# Reading a binder interface, swap by swap

The target is an SMI1/KNR4 family protein from Comamonadaceae, and the binder is a 76-residue minibinder.

Target sequence: MPFDVDDRFIDAAESDLQTRFPSTYRAAMRKRNGGAVSTPDDDWEIHPVADSSDRKRLARTLSSVVSETLVARDWPGFPQGAVAIANNGAGDLLVFMPKGEDLGAEVFAWRHDSQELDQIAADFSALS

Starting binder: MKIFTYTFYKPDKEKKIYRIRVFNILGHIEDEEFIEEIIPKIIKKYQERFRGLKIVNAIAYIDEKGNLIIILELEE

The predicted pose of the binder on its target:
Amino acid sequence: MPFDVDDRFIDAAESDLQTRFPSTYRAAMRKRNGGAVSTPDDDWEIHPVADSSDRKRLARTLSSVVSETLVARDWPGFPQGAVAIANNGAGDLLVFMPKGEDLGAEVFAWRHDSQELDQIAADFSALS
Amino acid sequence: MKIFTYTFYKPDKEKKIYRIRVFNILGHIEDEEFIEEIIPKIIKKYQERFRGLKIVNAIAYIDEKGNLIIILELEE
């Protein structure tokens, strides 16, 4: 069961990525910082927001949304400015796409093999 | 600067090696034994992400901001 996370760590992640998360994503992550969700086609592991308030929280949040996004941005074909919020363990990612200086609320699946980008949800709260 | 080095497999000189920089925020946690304990956990997570590639080496260190940087070498 994922822990909660303090807003200051979400703020730090936004600063590190130089963007602003959708409000429904922030609200969800505050209460449950990580975990898994299922879509009809796949199971996804949510990248946590790094929480360095103590050792236990740090150890549970090491493969953070910041870390995973920076890794993804080094791969060919990863959409410019995208933020990687989940993975399926097979190379595919759920992403938010940039919308101006912020992130749009829509959730897209980026398929690494085909380089396809498909909207799968109107926002993060639609993921179960 | 303390550097942690991990060798998992001898690299094949005829295969392509990819180098991936993994960034992890530590905040003000400075316990070297704890940091050394978590590095293998991070590496395992990324091995699961790169199932078509083999992690052959890893080098980890703490940057100027106190973040844990891990350089992974992956073999095709």

Everything below, structures and outcomes alike, is computed rather than measured: each mutant is judged on a predicted model of the complex and how favorable its interface looks.

The site on the target mixes greasy and charged surface. L58, L62, L70, V71 and W75 offer hydrophobic contact. D16, E45, E68 and D74 are acidic, while R55 is basic. The binder meets this surface with its second strand, its first helix and the loops beside them. In the starting model, binder F23 packs on target V66 and L70, and binder F34 on target R55 and L58. Binder I38 and I42 cover target L62, and binder F50 and L53 lean on target W75. Salt bridges pair binder D31 with target R55, binder K45 with target E45, and binder R49 with target E68.

Each mutant is compared with the running best, the best design so far. Residues named in a swap always belong to the binder.

## 1. E48L and R49K

Relative to the running best, here the starting design, E48L with R49K is predicted to weaken the association with the target. Both residues sit on helix 1. E48 makes only a slight contact with target G89, and L48 makes none that lasts. K49 keeps the salt bridge to target E68 but gives up R49's packing on target N87. The shorter reach of lysine may contribute, though the pair cannot be separated. Neither swap is kept.

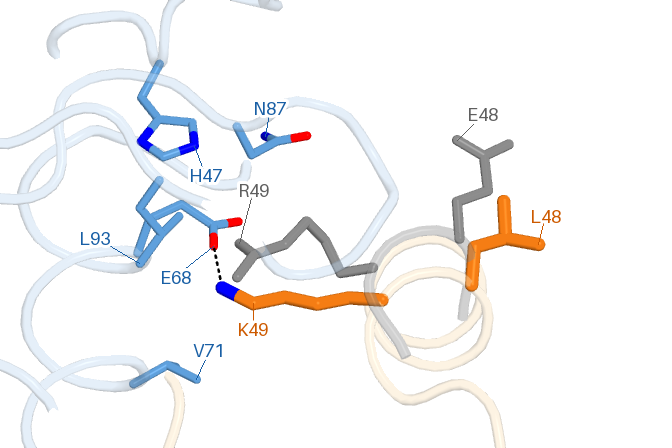
E48L and R49K, with old side chains in gray, new ones in orange, and target residues including E68, V71 and N87 in blue. These views use one predicted model apiece and draw its polar contacts as dashes; only those that persist from model to model count as bonds in the text.

## 2. F23K and N24I

In the model, F23K with N24I appears to improve binding to the target. Both positions are on strand 2. F23 packs on target V66 and L70; K23 keeps L70, loses V66 and forms a salt bridge with target D16. The backbone hydrogen bond from position 23 to target S67 stays. Next door, N24 only grazes target L62, S63 and S67, whereas I24 packs on L62. A positive charge facing an acid and a greasy side chain facing a leucine are both sensible matches, but which matters more is unresolved. Both swaps join the running best.

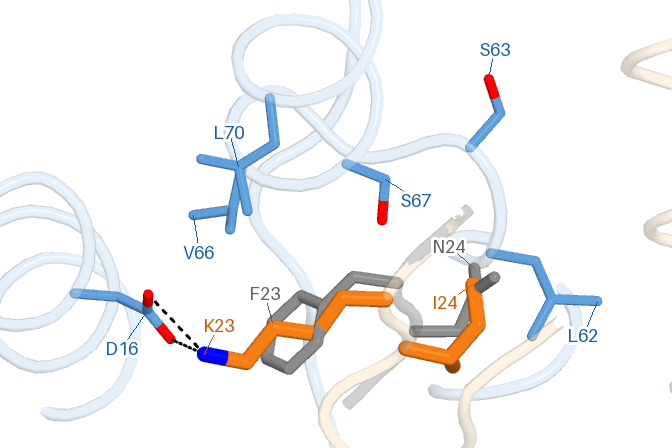
F23K and N24I beside target D16, L62, S67 and L70.

## 3. F34R and I38F

If F34R and I38F are engineered into this binder, the target is predicted to find it a much looser partner. Both lie on helix 1. F34 packs on target R55, L58 and A59; R34 instead brings a positive charge close to the positive R55. F38 keeps I38's contact with target L62 and adds L58 and A59. Repulsion at R55 is a likely contributor, since position 38 gains contacts, but the swaps are not tested apart. The K23 salt bridge with target D16 also disappears. The running best is unchanged.

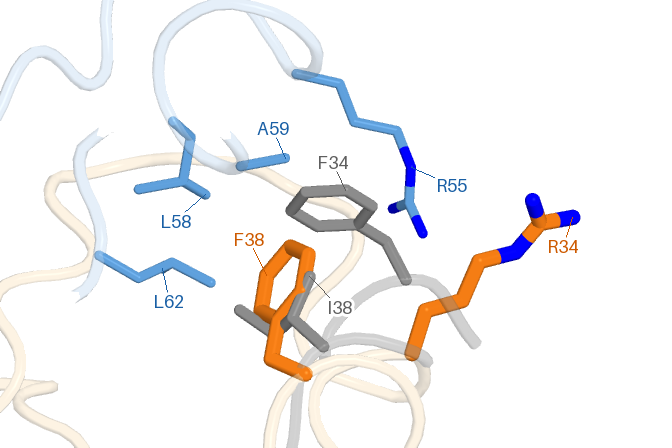
F34R and I38F near target R55, L58, A59 and L62.

## 4. Y18F and D31E

Relative to the running best, Y18F with D31E is not predicted to alter the association with the target appreciably. On strand 2, neither Y18 nor F18 holds a steady target contact. In its loop, D31 packs on target R55 and forms a salt bridge with it; E31 still packs there, but without the salt bridge. The negative charge remains near R55, which may soften the loss. Neither swap is carried forward.

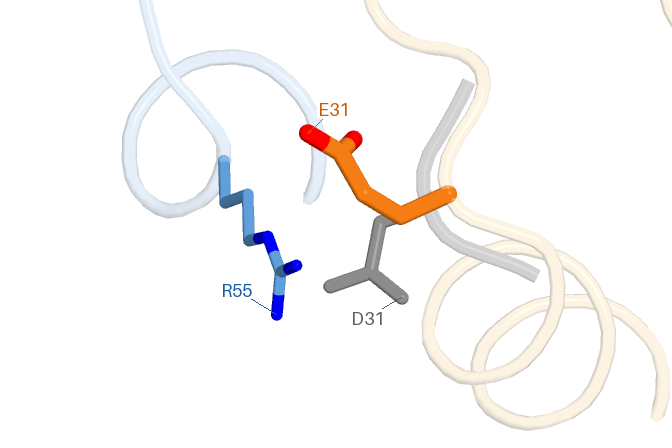
D31E beside target R55.

## 5. Y18F and L53W

Y18F with L53W appears to have almost no effect on predicted binding to the target. This time F18, on strand 2, packs on target D74, W75 and P76, where Y18 has no steady contact. In the loop, W53 packs on target W75 just as L53 does. Elsewhere, I25 lets go of target D16 and D31 stops packing on target R55, so new contacts at one end may be offset by losses at the other. The running best stays as it was.

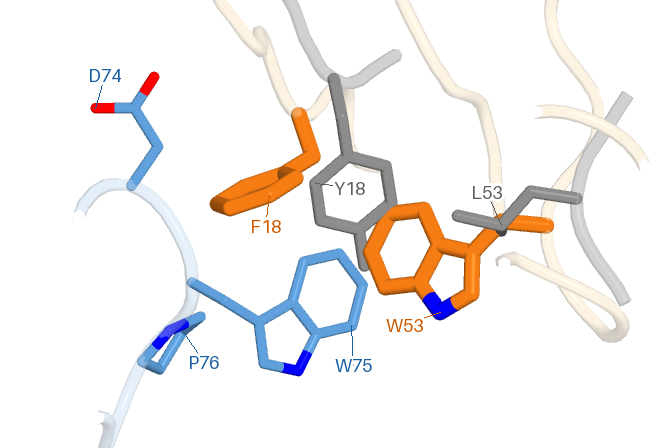
Y18F and L53W near target D74, W75 and P76.

## 6. Y18L, I25V and F50M

If Y18L, I25V and F50M are engineered into this binder together, the target is predicted to find it a tighter partner. L18, on strand 2, has no steady contact, as with Y18. In the loops, V25 only brushes target D16, S52 and L58, where I25 packs on D16 and V66. M50 keeps F50's packing on target W75 but loses V71. The direct contacts therefore do not explain the gain. Changes elsewhere may help: R21 makes a backbone hydrogen bond to target D74, Y46 packs on S63, and R51 packs on W75. All three swaps are kept.

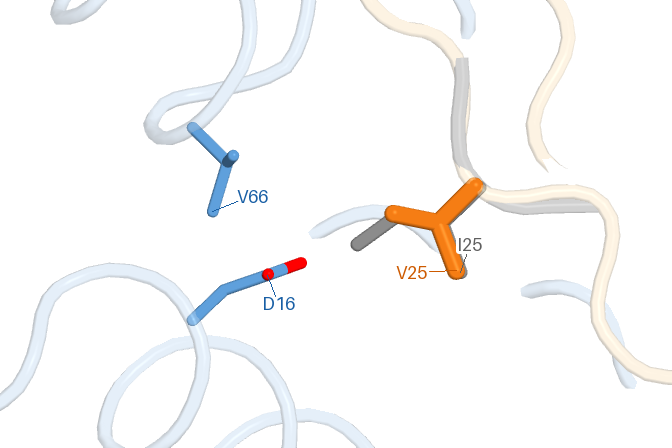
I25V beside target D16 and V66.

## 7. R21Q, L26Q and E48S

Relative to the running best, R21Q, L26Q and E48S together are predicted to weaken the association with the target greatly. On strand 2, Q21 loses the backbone hydrogen bond to target D74 and merely grazes V71 and D74. In the loop, Q26 packs on target L58, a residue L26 only skims. On helix 1, S48 loses E48's faint touch on target G89. Setting a polar glutamine against a leucine may cost something, but three swaps at once leave the cause open. None is kept.

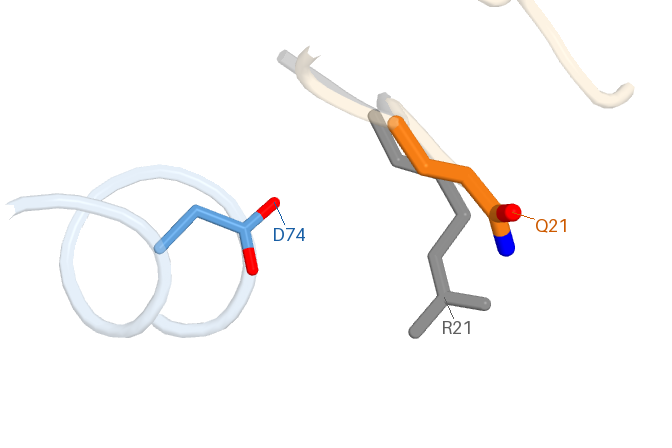
R21Q beside target D74.

## 8. I24R and K45L

I24R with K45L appears to impair predicted binding to the target severely. I24, on strand 2, packs on target L62. K45, on helix 1, packs on target S63 and forms a salt bridge with target E45. With both replaced, the model no longer settles on a reliable placement, so new contacts cannot be read. The swaps put a charge where a greasy side chain met a leucine, and remove a charge that faced an acid; either could hurt. The running best stands.

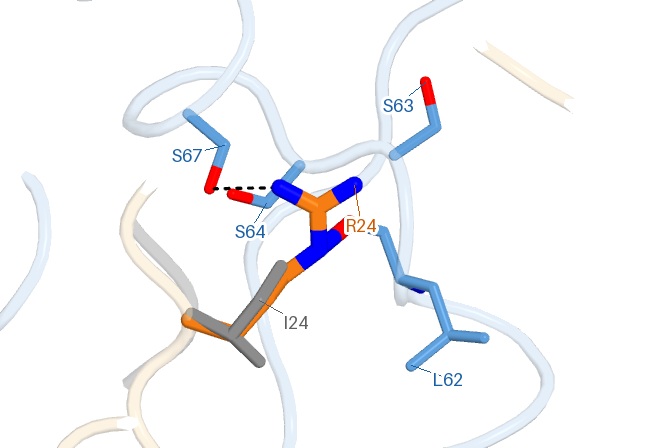
I24R near target L62, S63, S64 and S67.

## 9. K23L and D31L

If K23L and D31L are engineered into this binder, the target is predicted to find it a far looser partner. On strand 2, K23 pairs with target D16, packs on L70 and makes a backbone hydrogen bond to S67. In its loop, D31 pairs with target R55. Leucine can form neither salt bridge, which plausibly matters, but the mutant has no dependable predicted pose to show what replaces them. Both swaps are dropped.

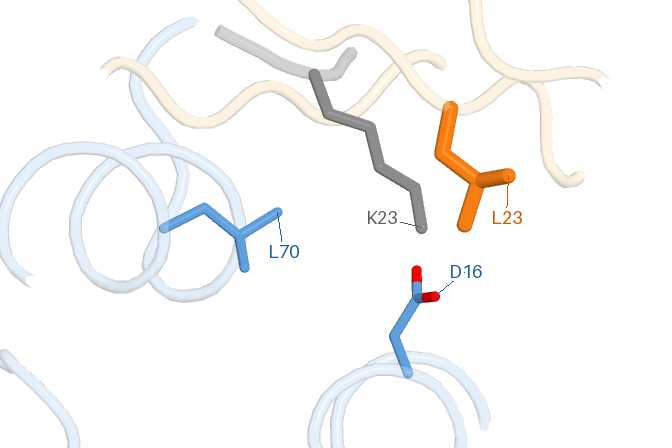
K23L, laid onto the running best's pose, beside target D16 and L70.

## 10. I42V and Y46F

Relative to the running best, I42V with Y46F is predicted to strengthen the association with the target. Both sit on helix 1. V42 packs on target L62 as I42 did. F46 keeps Y46's packing on target S63, E68 and V71, and adds S67. Y46 makes no side-chain hydrogen bond in the running best, so losing its hydroxyl may cost little. Binder I20 loses its packing on target W75, and R49 its packing on N87, without undoing the predicted gain. Both swaps are carried forward.

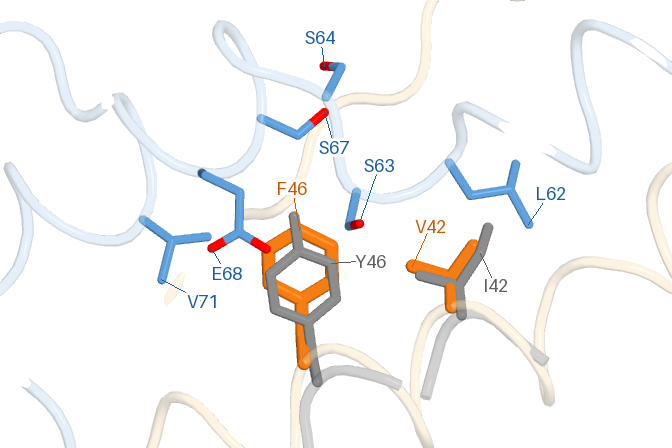
I42V and Y46F near target L62, S63, S67, E68 and V71.

## 11. V42L and M50V

V42L with M50V appears to impair predicted binding to the target severely. On helix 1, L42 still packs on target L62. In the loop, M50 packs on target W75, but V50 hardly reaches it. F46 also loses target S63, while F34 gains A59. The shorter valine at position 50 is a reasonable suspect, though V42L is not cleared. The running best keeps V42 and M50.

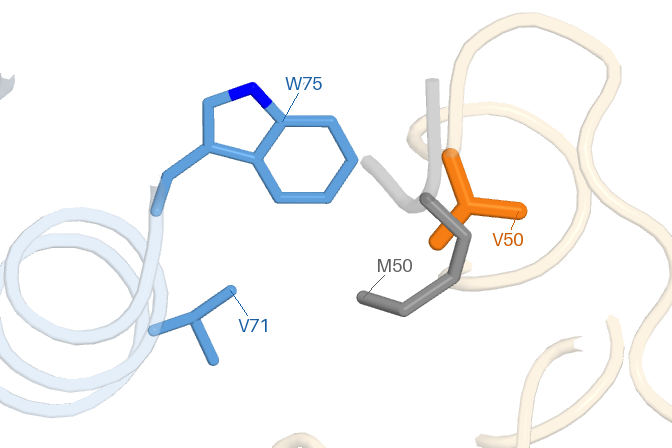
M50V beside target V71 and W75.

## 12. R21E and F34Y

If R21E and F34Y are engineered into this binder, the target is predicted to find it a nearly unchanged partner. On strand 2, E21 loses the backbone hydrogen bond to target D74 and only brushes V71 and D74. On helix 1, Y34 still packs on target R55 and its side chain hydrogen-bonds to R55's backbone, but it gives up L58. That new bond may balance some of the losses. Neither swap is kept.

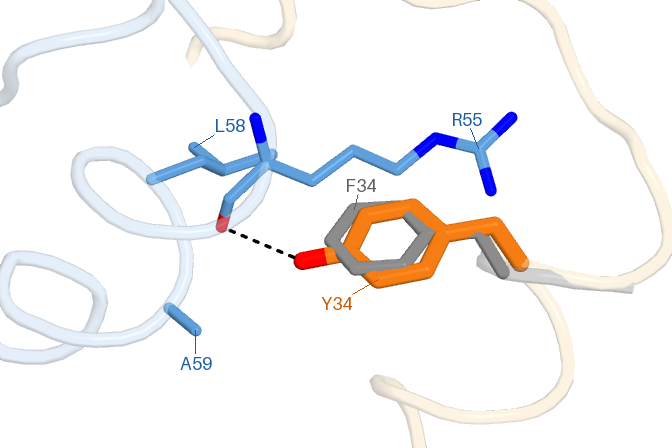
F34Y near target R55, L58 and A59.

## 13. F34H and R49Q

Relative to the running best, F34H with R49Q is predicted to weaken the association with the target greatly. Both positions are on helix 1. F34 packs on target R55 and L58; R49 packs on target E68 and forms a salt bridge with it. The mutant's predicted placement is too uncertain to give new contacts. Glutamine has no charge to offer E68, and histidine is more polar than phenylalanine, so either swap could contribute. The running best is retained.

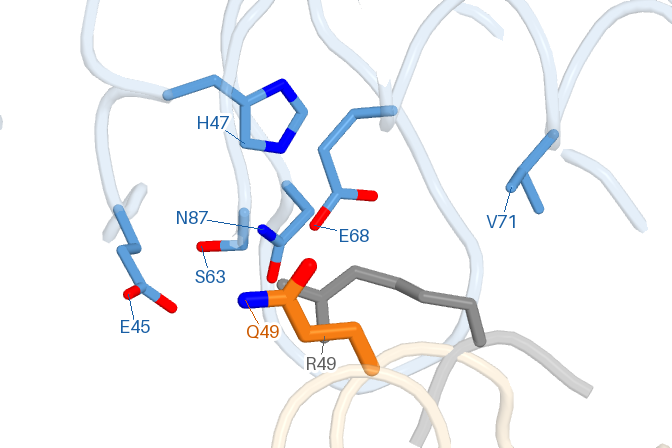
R49Q, laid onto the running best's pose, near target E45, E68, V71 and N87.

## 14. I24Y and E36K

I24Y with E36K appears to impair predicted binding to the target severely. I24, on strand 2, packs on target L62, while E36, on helix 1, has no steady target contact. Again the model finds no trustworthy arrangement. Tyrosine is larger and more polar than isoleucine, which may suit the spot by L62 poorly, but E36K remains a possible contributor. Neither swap is kept.

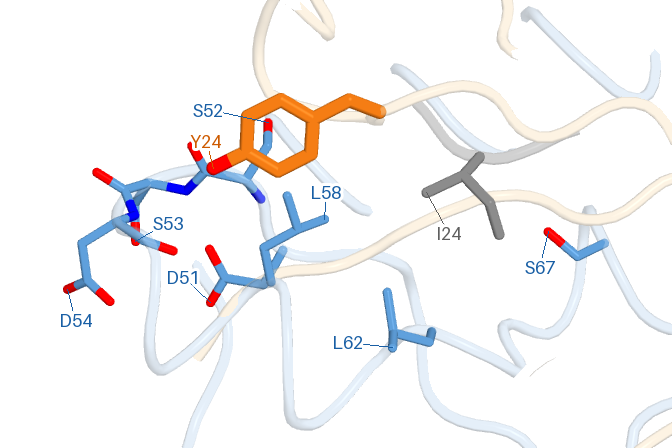
I24Y, laid onto the running best's pose, near target S52, D54, L58 and L62.

## 15. I29L and M50I

If I29L and M50I are engineered into this binder, the target is predicted to find it a looser partner. Both are loop positions. L29 keeps I29's packing on target D54, R55 and L58 and adds S52; I50 still packs on target W75. The direct contacts do not explain the result. Losses elsewhere may: K23 leaves target L70, F46 leaves S63, and R51 leaves W75, although R49 regains N87. The running best is unchanged.

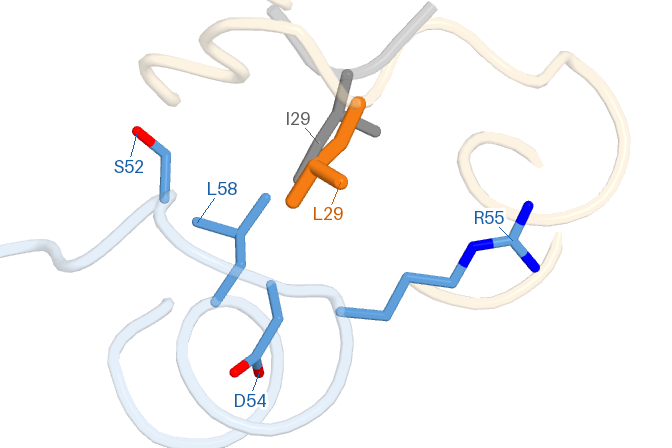
I29L near target S52, D54, R55 and L58.

## 16. I20M and R49E

Relative to the running best, I20M with R49E is predicted to weaken the association with the target greatly. On strand 2, M20 keeps I20's packing on target V71 and D74 and adds W75. On helix 1, R49's salt bridge with target E68 gives way to two negative charges close together, though E49 packs on N87. That repulsion is a likely contributor. Binder L18 and R51 also lose target W75. Both swaps are set aside.

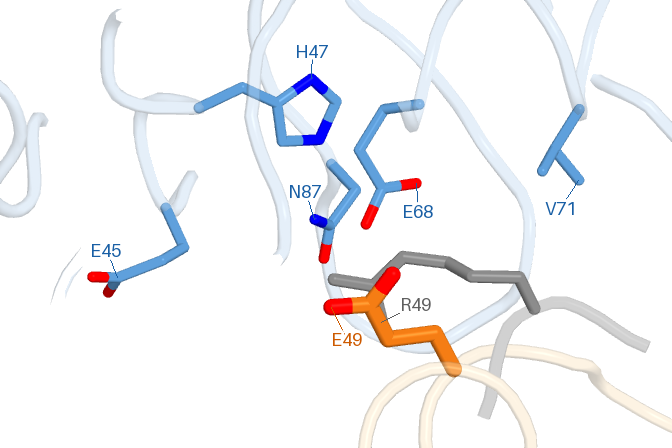
R49E near target E45, E68, V71 and N87.

## 17. K23L and M50Y

K23L with M50Y appears to impair predicted binding to the target severely. On strand 2, L23 keeps the backbone hydrogen bond to target S67 but loses the salt bridge with D16 and the packing on L70. In the loop, Y50 packs on target V71 and W75 and hydrogen-bonds to W75. Those gains do not rescue the mutant, so the missing charge opposite D16 is a plausible cost. F46 also loses target S63 and S67. The running best remains in place.

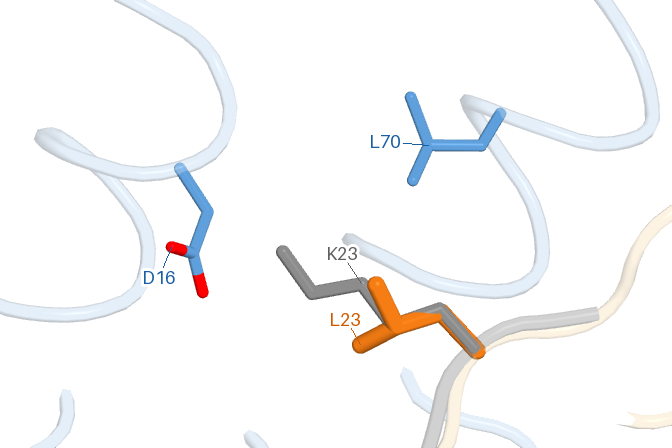
K23L beside target D16 and L70.

## The overall best

The overall best is the design reached with I42V and Y46F. Compared with the start, it carries Y18L, F23K, N24I, I25V, I42V, Y46F and F50M, and it is predicted to bind far better, through a confidently modelled interface.

Final binder: MKIFTYTFYKPDKEKKILRIRVKIVLGHIEDEEFIEEIIPKVIKKFQERMRGLKIVNAIAYIDEKGNLIIILELEE

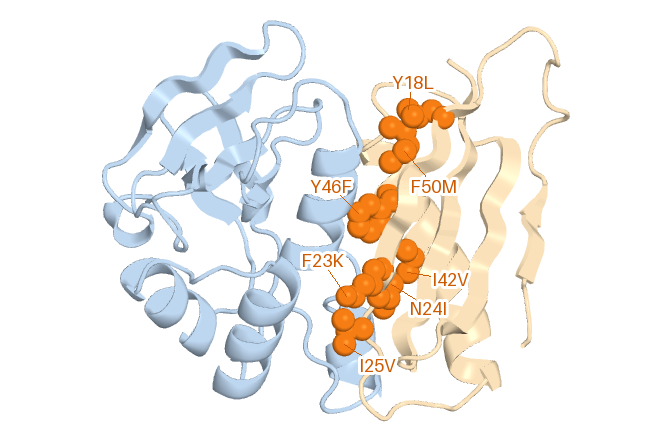
The whole final complex, with the target in pale blue, the binder in pale orange and the changed side chains as orange spheres.

## What this target wants from a binder

The predictions favor a binder that matches charge with charge and grease with grease. Position 23 wants a lysine facing target D16: both mutants with leucine there fare much worse, though each carries a second swap. Position 24 favors isoleucine against target L62; arginine and tyrosine both coincide with large losses. Position 49 favors arginine facing target E68. Glutamine and glutamate accompany severe losses, and even lysine, which keeps the charge, appears in a weaker mutant.

On helix 1, position 34 favors an aromatic ring by target R55 and L58. Tyrosine is tolerated in its pair, while arginine and histidine appear in much weaker mutants. Position 46 suits phenylalanine, and position 42 a small greasy side chain on target L62, though their benefits were never separated. At position 50, methionine on target W75 sits in the best design; valine, isoleucine and tyrosine all appear in weaker ones, always with a partner swap.

Some positions call for more caution. D31 pairs with target R55, yet glutamate there changes little, while leucine is tested only alongside K23L. R21's backbone bond to target D74 is lost in one much weaker mutant and in one nearly unchanged, so it does not look decisive alone. Above all, the predictions favor avoiding like charges near target R55 or E68, and polar or charged side chains against L62. They also warn that an added contact does not guarantee a better design.